Mutational analysis of a minibinder against a ParB/Sulfiredoxin domain-containing protein

Target, a ParB/Sulfiredoxin domain-containing protein from Actinomycetota: MTADQRFDLASARRAGERDELGAWVAEFLASPGSDNAELGEILSDQDLWWLGPVQVPIDQLHRLAGPPGDPVLVPVKDEDWRDDVEDLEEKVEEGWEPPPVVVTWRDDQMVLEDGNHRVEGMRRAGEREAWAVIGFHDPEHRERFRVPRS

Starting binder, 68 residues: SLTEEEKERNIKFLDRLEKRLEKLKKYSKDKEKVEKFLKTVEIFKKNPVEKKQAQALYLLIKRKFNFG

Structure prediction before any mutation:
Amino acid sequence: MTADQRFDLASARRAGERDELGAWVAEFLASPGSDNAELGEILSDQDLWWLGPVQVPIDQLHRLAGPPGDPVLVPVKDEDWRDDVEDLEEKVEEGWEPPPVVVTWRDDQMVLEDGNHRVEGMRRAGEREAWAVIGFHDPEHRERFRVPRS
Amino acid sequence: SLTEEEKERNIKFLDRLEKRLEKLKKYSKDKEKVEKFLKTVEIFKKNPVEKKQAQALYLLIKRKFNFG
């Protein structure tokens, strides 16, 4: 069975140009390529304004760990997800273009919502940037957003 | 005051979370914690909860085990 390839960088760009990124994100998260429909439902309830895809430095991505309100960047542990991360690293090394990661803007930080294993694979493969779609709870924050310079 | 549609959507949400925990149990070093979360999901399915409560449980588990 050929995997569904509809959710790639090009499709995200088309969705962004059509002001349809919110629908793209919800459909991507529900798809086999992401398999994160729970998150898709949560984000759809939040009235987000989306921007992207844009390239962002991987070292500027944060992940929520522990209680809400304390976002930190936490590596994907080898012993829990080793096979997944190694497979993704190999695919990136072979030229695979991952789908954009899904990010929300919280407290002036990019919080990684979907794509933790992809980002770790990209980092191990030597990439410094990742394509992202970024959701904002406040449209003024989207208007002010600028990609950080490394 | 949950409607029958809301109860059904919450059960589907919790079923997906349950499947995710079963997959995680296969890989996790902390199988006892995963089993405790599976029991919590079972309780939420037997005693219908608000959507926000089911979503809060998902987020807690996601953050604990770094999946997604």

One side of the site was a target helix on which the acidic E38, E41 and D45 lay beside the hydrophobic L39 and I42, just after D35 and N36. The other side comprised strands carrying target R63, L64 and E113 and loops carrying W81 and N116. The binder met this surface with helix 1, helix 3 and its C-terminal loop.

All structures and binding outcomes described here were computed, not measured. Each variant was built on and compared with the best design so far, called the reference, which was initially the starting binder.

(1) The F13L variant was predicted to bind less avidly than the reference. F13, on binder helix 1, had rested against target E38, and with leucine there the binder could not be placed reliably on the target. The broad aromatic ring may have covered the glutamate's aliphatic stem in a way that the smaller leucine could not. F13 was retained.

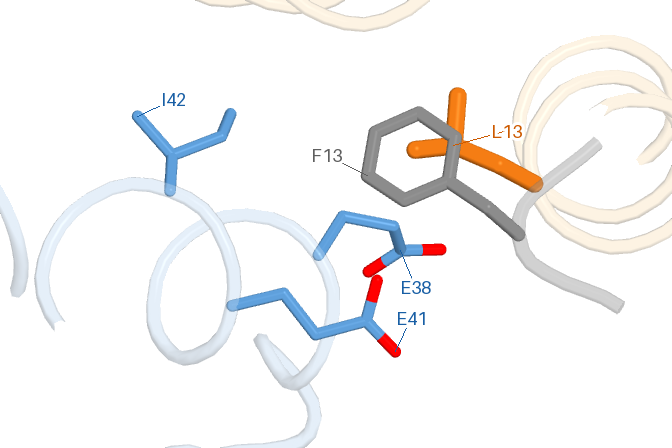
F13L beside target E38, E41 and I42, with the old side chain in gray, the new one in orange and target residues in blue. Throughout, dashed lines are the polar contacts of just the one model drawn; a bond that most other predictions lack is treated as absent in the text.

(2) Modelling placed Q55V about level with the reference. Q55, on binder helix 3, had contacted target I42 and hydrogen-bonded to D45, and valine kept only the I42 contact. Elsewhere, binder K23 and K51 gained salt bridges to target D35 and E41, respectively, while binder L59 lost contact with I42. The hydrogen bond thus seemed either dispensable or offset by the new ion pairs. The mutation was not carried forward.

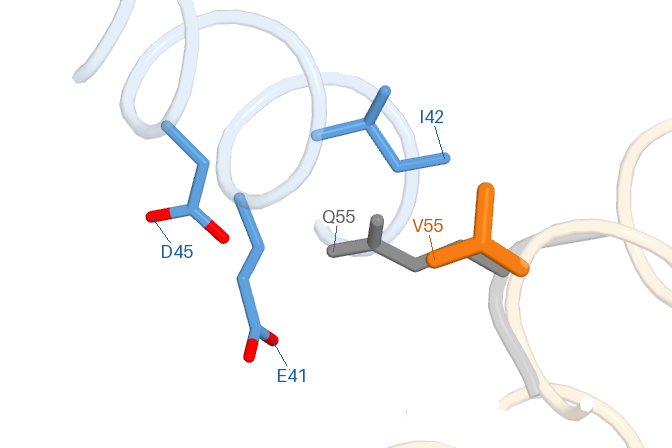
Q55V with target E41, I42 and D45.

(3) L17K+Y58Q was expected to weaken the complex greatly. Y58, on binder helix 3, had hydrogen-bonded to target N36 while lying against E38, L39 and I42, whereas L17, on binder helix 1, had only grazed E38. The variant had no dependable binding mode and was discarded. Loss of the tyrosine ring was a plausible cause, although a charge at the formerly hydrophobic position 17 could also have contributed.

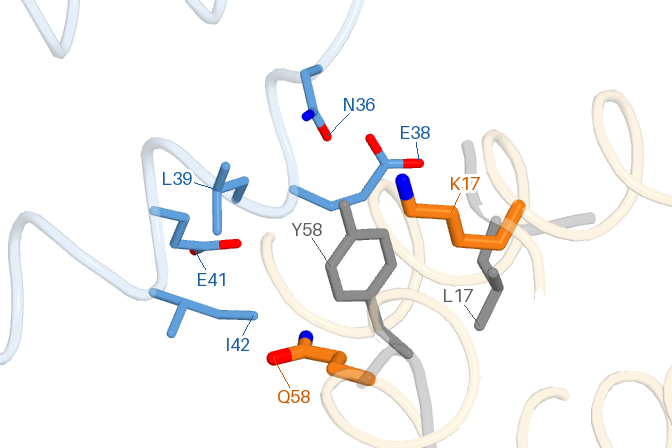
L17K+Y58Q laid onto the reference pose, with target N36, E38, L39, E41 and I42.

(4) The S28A+Y58N variant was predicted to bind far less avidly than the reference. Binder S28 lay in a loop with no persistent target contact, so the only direct interactions at stake were those of Y58. No reliable complex emerged, and the reference stood. Asparagine can form hydrogen bonds but was probably too short and polar to cover target L39 and I42. This agreed with variant 3, though neither variant isolated position 58.

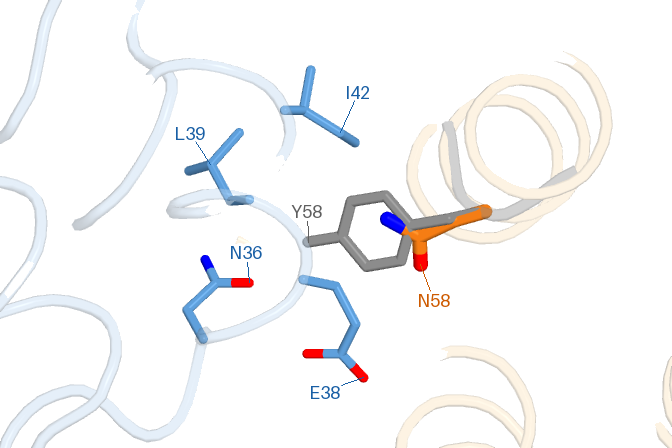
Y58N laid onto the reference pose, with target N36, E38, L39 and I42.

(5) The prediction for R16Y fell far below the reference. R16, on binder helix 1, had lain along target A37 and E38 and formed a salt bridge with E41. With tyrosine, the binder's position became uncertain. A neutral, rigid ring presumably could not replace a flexible cation facing two glutamates, and R16 was kept.

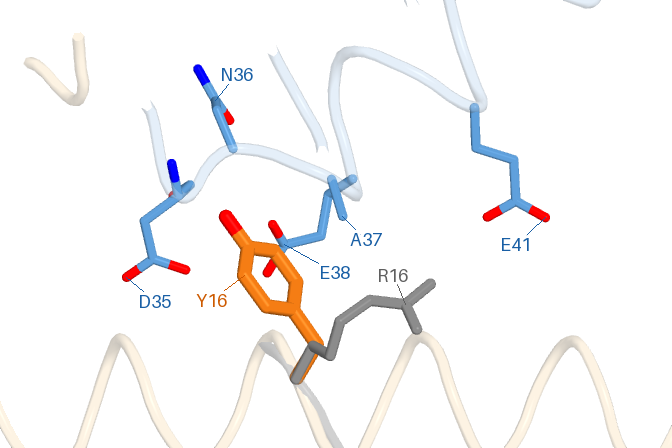
R16Y laid onto the reference pose, near target A37, E38 and E41.

(6) R20Y was expected to weaken the complex severely. One turn further along binder helix 1, R20 had donated a hydrogen bond to the backbone of target D35 and paired with E38. The variant gave no trustworthy arrangement of the two chains and was set aside. Together with variant 5, it suggested that this acidic patch favored positively charged partners.

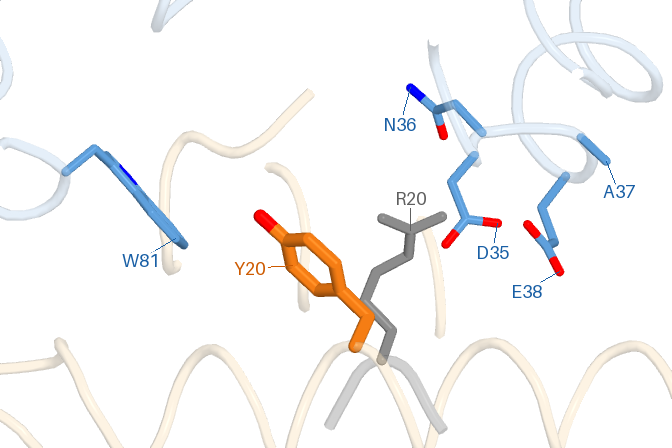
R20Y with target D35, N36, A37, E38 and W81.

(7) The F67A variant was predicted to bind about as well as the reference. F67, in the binder's C-terminal loop, had leaned on target W81, whereas alanine only brushed N116. Binder K23 also gained a salt bridge to target D35. The ring apparently contributed little, or the new ion pair made up for it. The reference was unchanged.

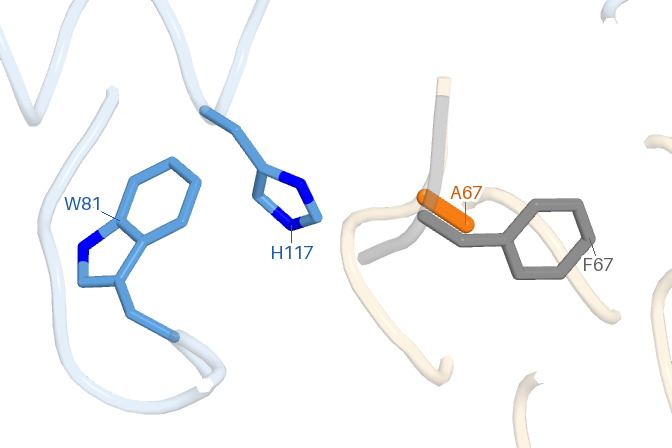
F67A with target W81 and H117.

(8) Modelling put Q55I+K62T far below the reference. On binder helix 3, Q55 had engaged target I42 and D45, and K62 had hydrogen-bonded to the backbone of target E113. The variant could not be positioned with confidence and was dropped. Because the similar valine had been tolerated at position 55, suspicion fell on threonine, which lacks lysine's reach and charge, but the two effects were not separated.

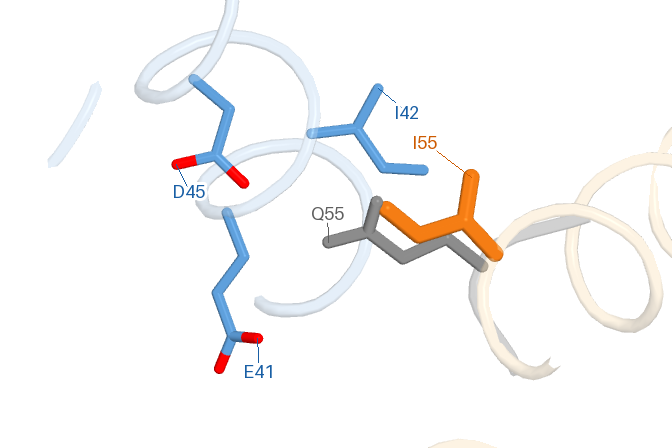
Q55I with target E41, I42 and D45.

(9) Y27K+K64N was expected to leave the strength of the complex essentially unchanged. Y27, on binder helix 1, had made marginal contact with target D80, and lysine instead formed a salt bridge with D84. Binder position 64, on helix 3, made no lasting contact with either side chain. Binder R16 and R20 also gained interactions with target E38. The added ion pairs may have been too exposed to solvent to help, and neither mutation was kept.

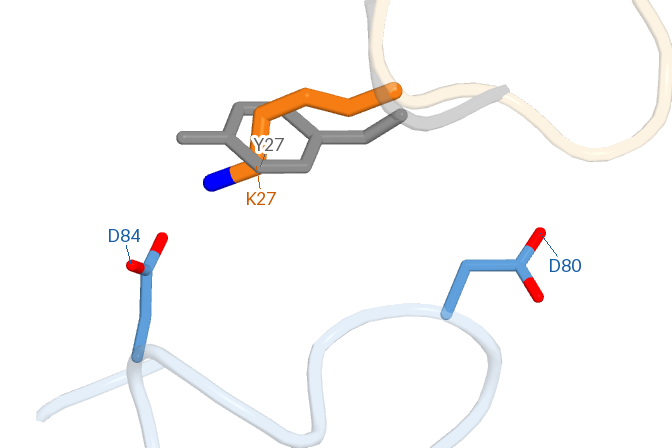
Y27K with target D80 and D84.

(10) The N66I variant was predicted to bind more avidly than the reference. In the binder's C-terminal loop, N66 had contacted only target R63, while isoleucine also reached W81 and N116. Its branched hydrocarbon probably suited the tryptophan ring and the arginine's aliphatic stem better than an amide did. Binder Y27 and K62 gained contacts with target R82 and L39, respectively, although binder K23 came near the like-charged R82. N66I became part of the reference.

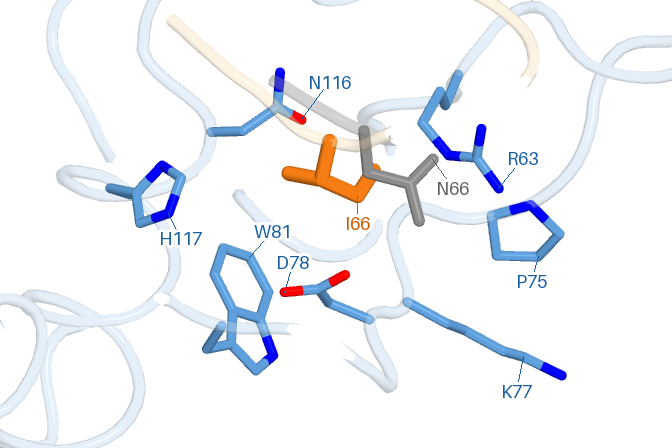
N66I among target residues including R63, D78, W81 and N116.

(11) The prediction for Q55F placed it above the reference. Phenylalanine gave up the hydrogen bond to target D45 but spread across E41, I42 and D45. Binder F13 additionally contacted target I42 and binder K51 settled against D45, while binder K23 moved away from target R82 and binder K62 left L39. Since valine had brought no gain, the benefit seemed to come from a surface wide enough to span this face of the helix, beyond hydrophobicity alone. Q55F was carried forward with N66I.

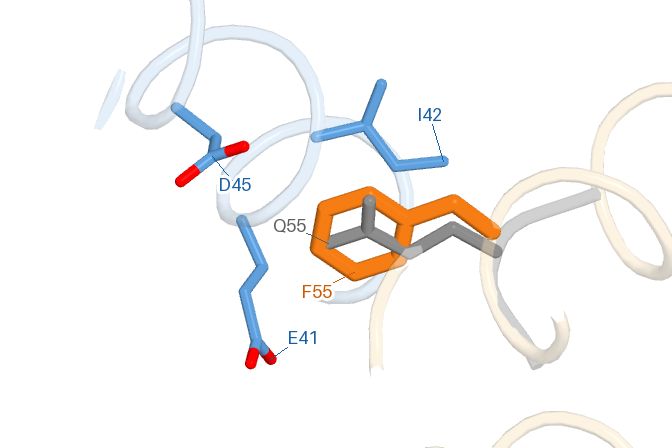
Q55F with target E41, I42 and D45.

(12) L59Y was expected to leave the complex about as stable as before. L59, on binder helix 3, had touched target I42. Tyrosine kept that contact, added target L64 and hydrogen-bonded to R106 and E113, but binder K62 lost its packing against E113. That loss, or the cost of stripping water from polar groups, may have cancelled the gains. L59 remained.

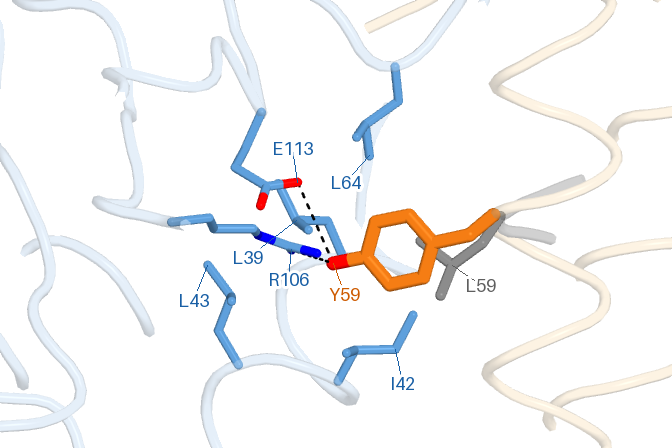
L59Y among target residues including I42, L64, R106 and E113.

(13) The I66E+G68Y variant was predicted to bind less avidly than the reference. Binder I66 had contacted target R63, D78, W81 and N116; glutamate kept only R63, with which it formed a salt bridge. At the binder's C terminus, tyrosine lay against target N116 and preserved the backbone hydrogen bond to it, but lost glycine's bonds to H117. Binder K62 also lost its packing against target E113. The new salt bridge apparently did not repay these losses, though either mutation could have been responsible. Both were rejected.

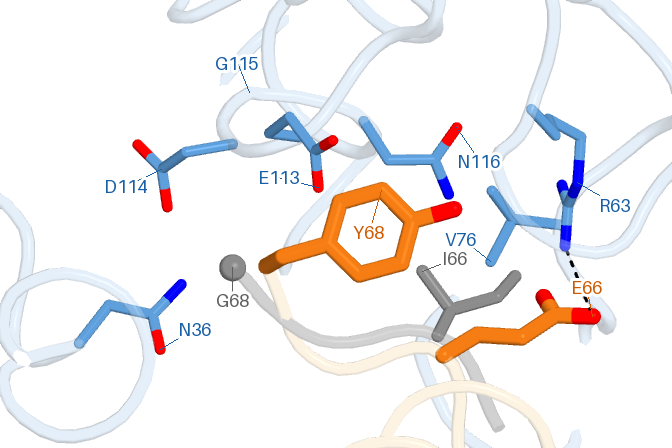
I66E+G68Y among target residues including R63, E113 and N116.

(14) Modelling ranked I66D below the reference. Aspartate formed a salt bridge with target R63 and a hydrogen bond with N116, and its backbone bonded to W81 and H117, but isoleucine's packing against D78, W81 and N116 disappeared. Binder K62 also lost its packing and salt bridge with target E113, and binder R63 lost contact with target A65. The result suggested that nonpolar coverage here was worth more than added polar bonds, and I66 was retained.

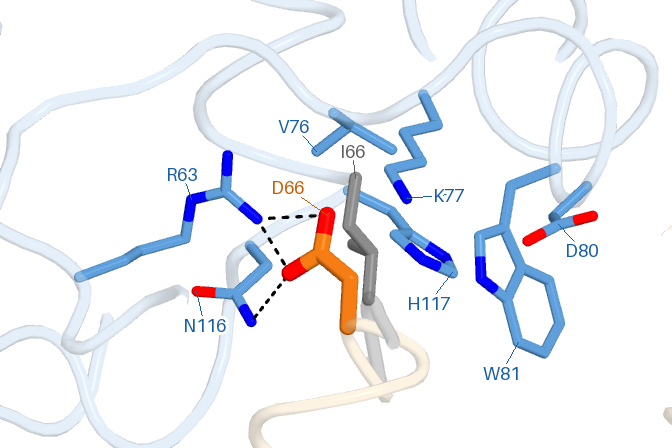
I66D among target residues including R63, W81, N116 and H117.

(15) R63G was expected to weaken the complex. Binder R63, on helix 3, had stretched over target L64 and A65 and hydrogen-bonded to the backbone of P68. Glycine made only glancing contact with target residues 63 to 66. Loss of the long side chain was the likely cause, and glycine may also have loosened the helix. The arginine was kept.

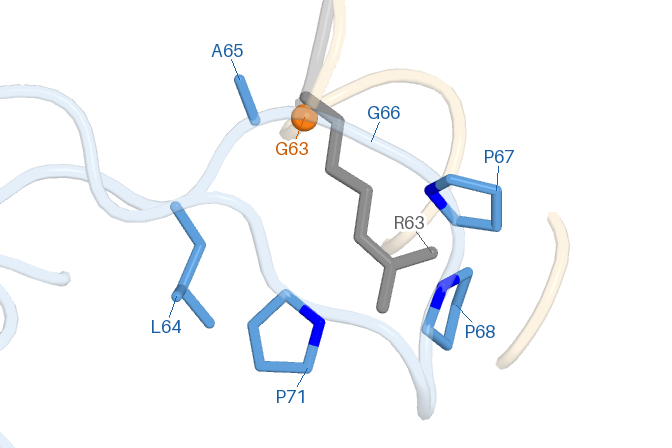
Binder R63G with target L64, A65, G66, P67, P68 and P71.

(16) The R20K+F67L variant was predicted to bind far more avidly than the reference. Binder K20 preserved arginine's bond to the target D35 backbone and its salt bridge with E38, and added a hydrogen bond to N36 and packing against E38. Binder position 67 lost a backbone hydrogen bond to target N116, with leucine only skimming N36. Elsewhere, binder R16 gained a salt bridge to target E38 and binder K29 engaged D80, while binder K23 lost its bridge to D35 and K51 its packing against D45. Lysine may have fitted the acidic patch more closely, or leucine may have let the binder settle differently; neither could be credited alone. Both mutations were adopted.

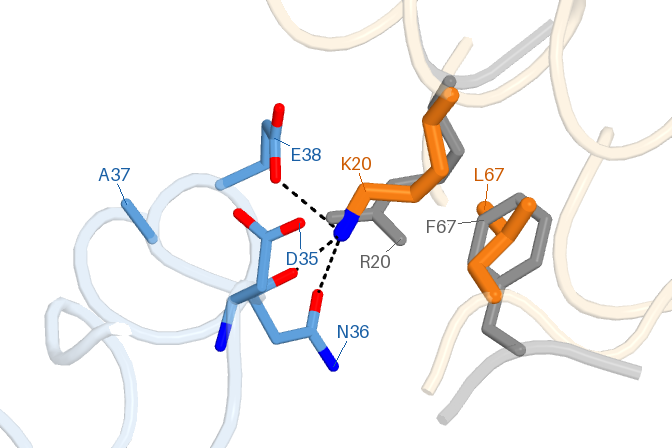
R20K+F67L with target D35, N36, A37 and E38.

The best design overall carried R20K+Q55F+N66I+F67L. Its interface was modelled with confidence, and its predicted binding was far better than that of the starting binder.

Final binder: SLTEEEKERNIKFLDRLEKKLEKLKKYSKDKEKVEKFLKTVEIFKKNPVEKKQAFALYLLIKRKFILG

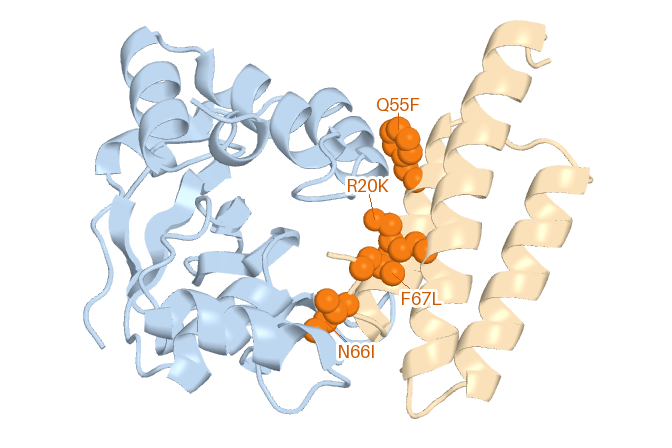
The final complex, with the target in pale blue, the binder in pale orange and the side chains that differ from the start as orange spheres.

Overall, the predictions favored flexible cations at binder positions 16 and 20, facing target D35, E38 and E41, and aromatic rings at positions 13, 55 and 58, covering the target helix around E38 and I42. Across the site, they favored a hydrophobic side chain at binder position 66 against target R63, W81 and N116, arginine at position 63 over target L64 and A65, and probably lysine at position 62 near target E113. Binder positions 27, 59, 64 and 67 tolerated the substitutions tried, and extra polar bonds did not by themselves improve predicted binding. The predictions argued against tyrosine at 16 or 20, leucine at 13, glycine at 63, an acidic residue at 66 and, on the evidence of paired mutations, a small polar residue at 58.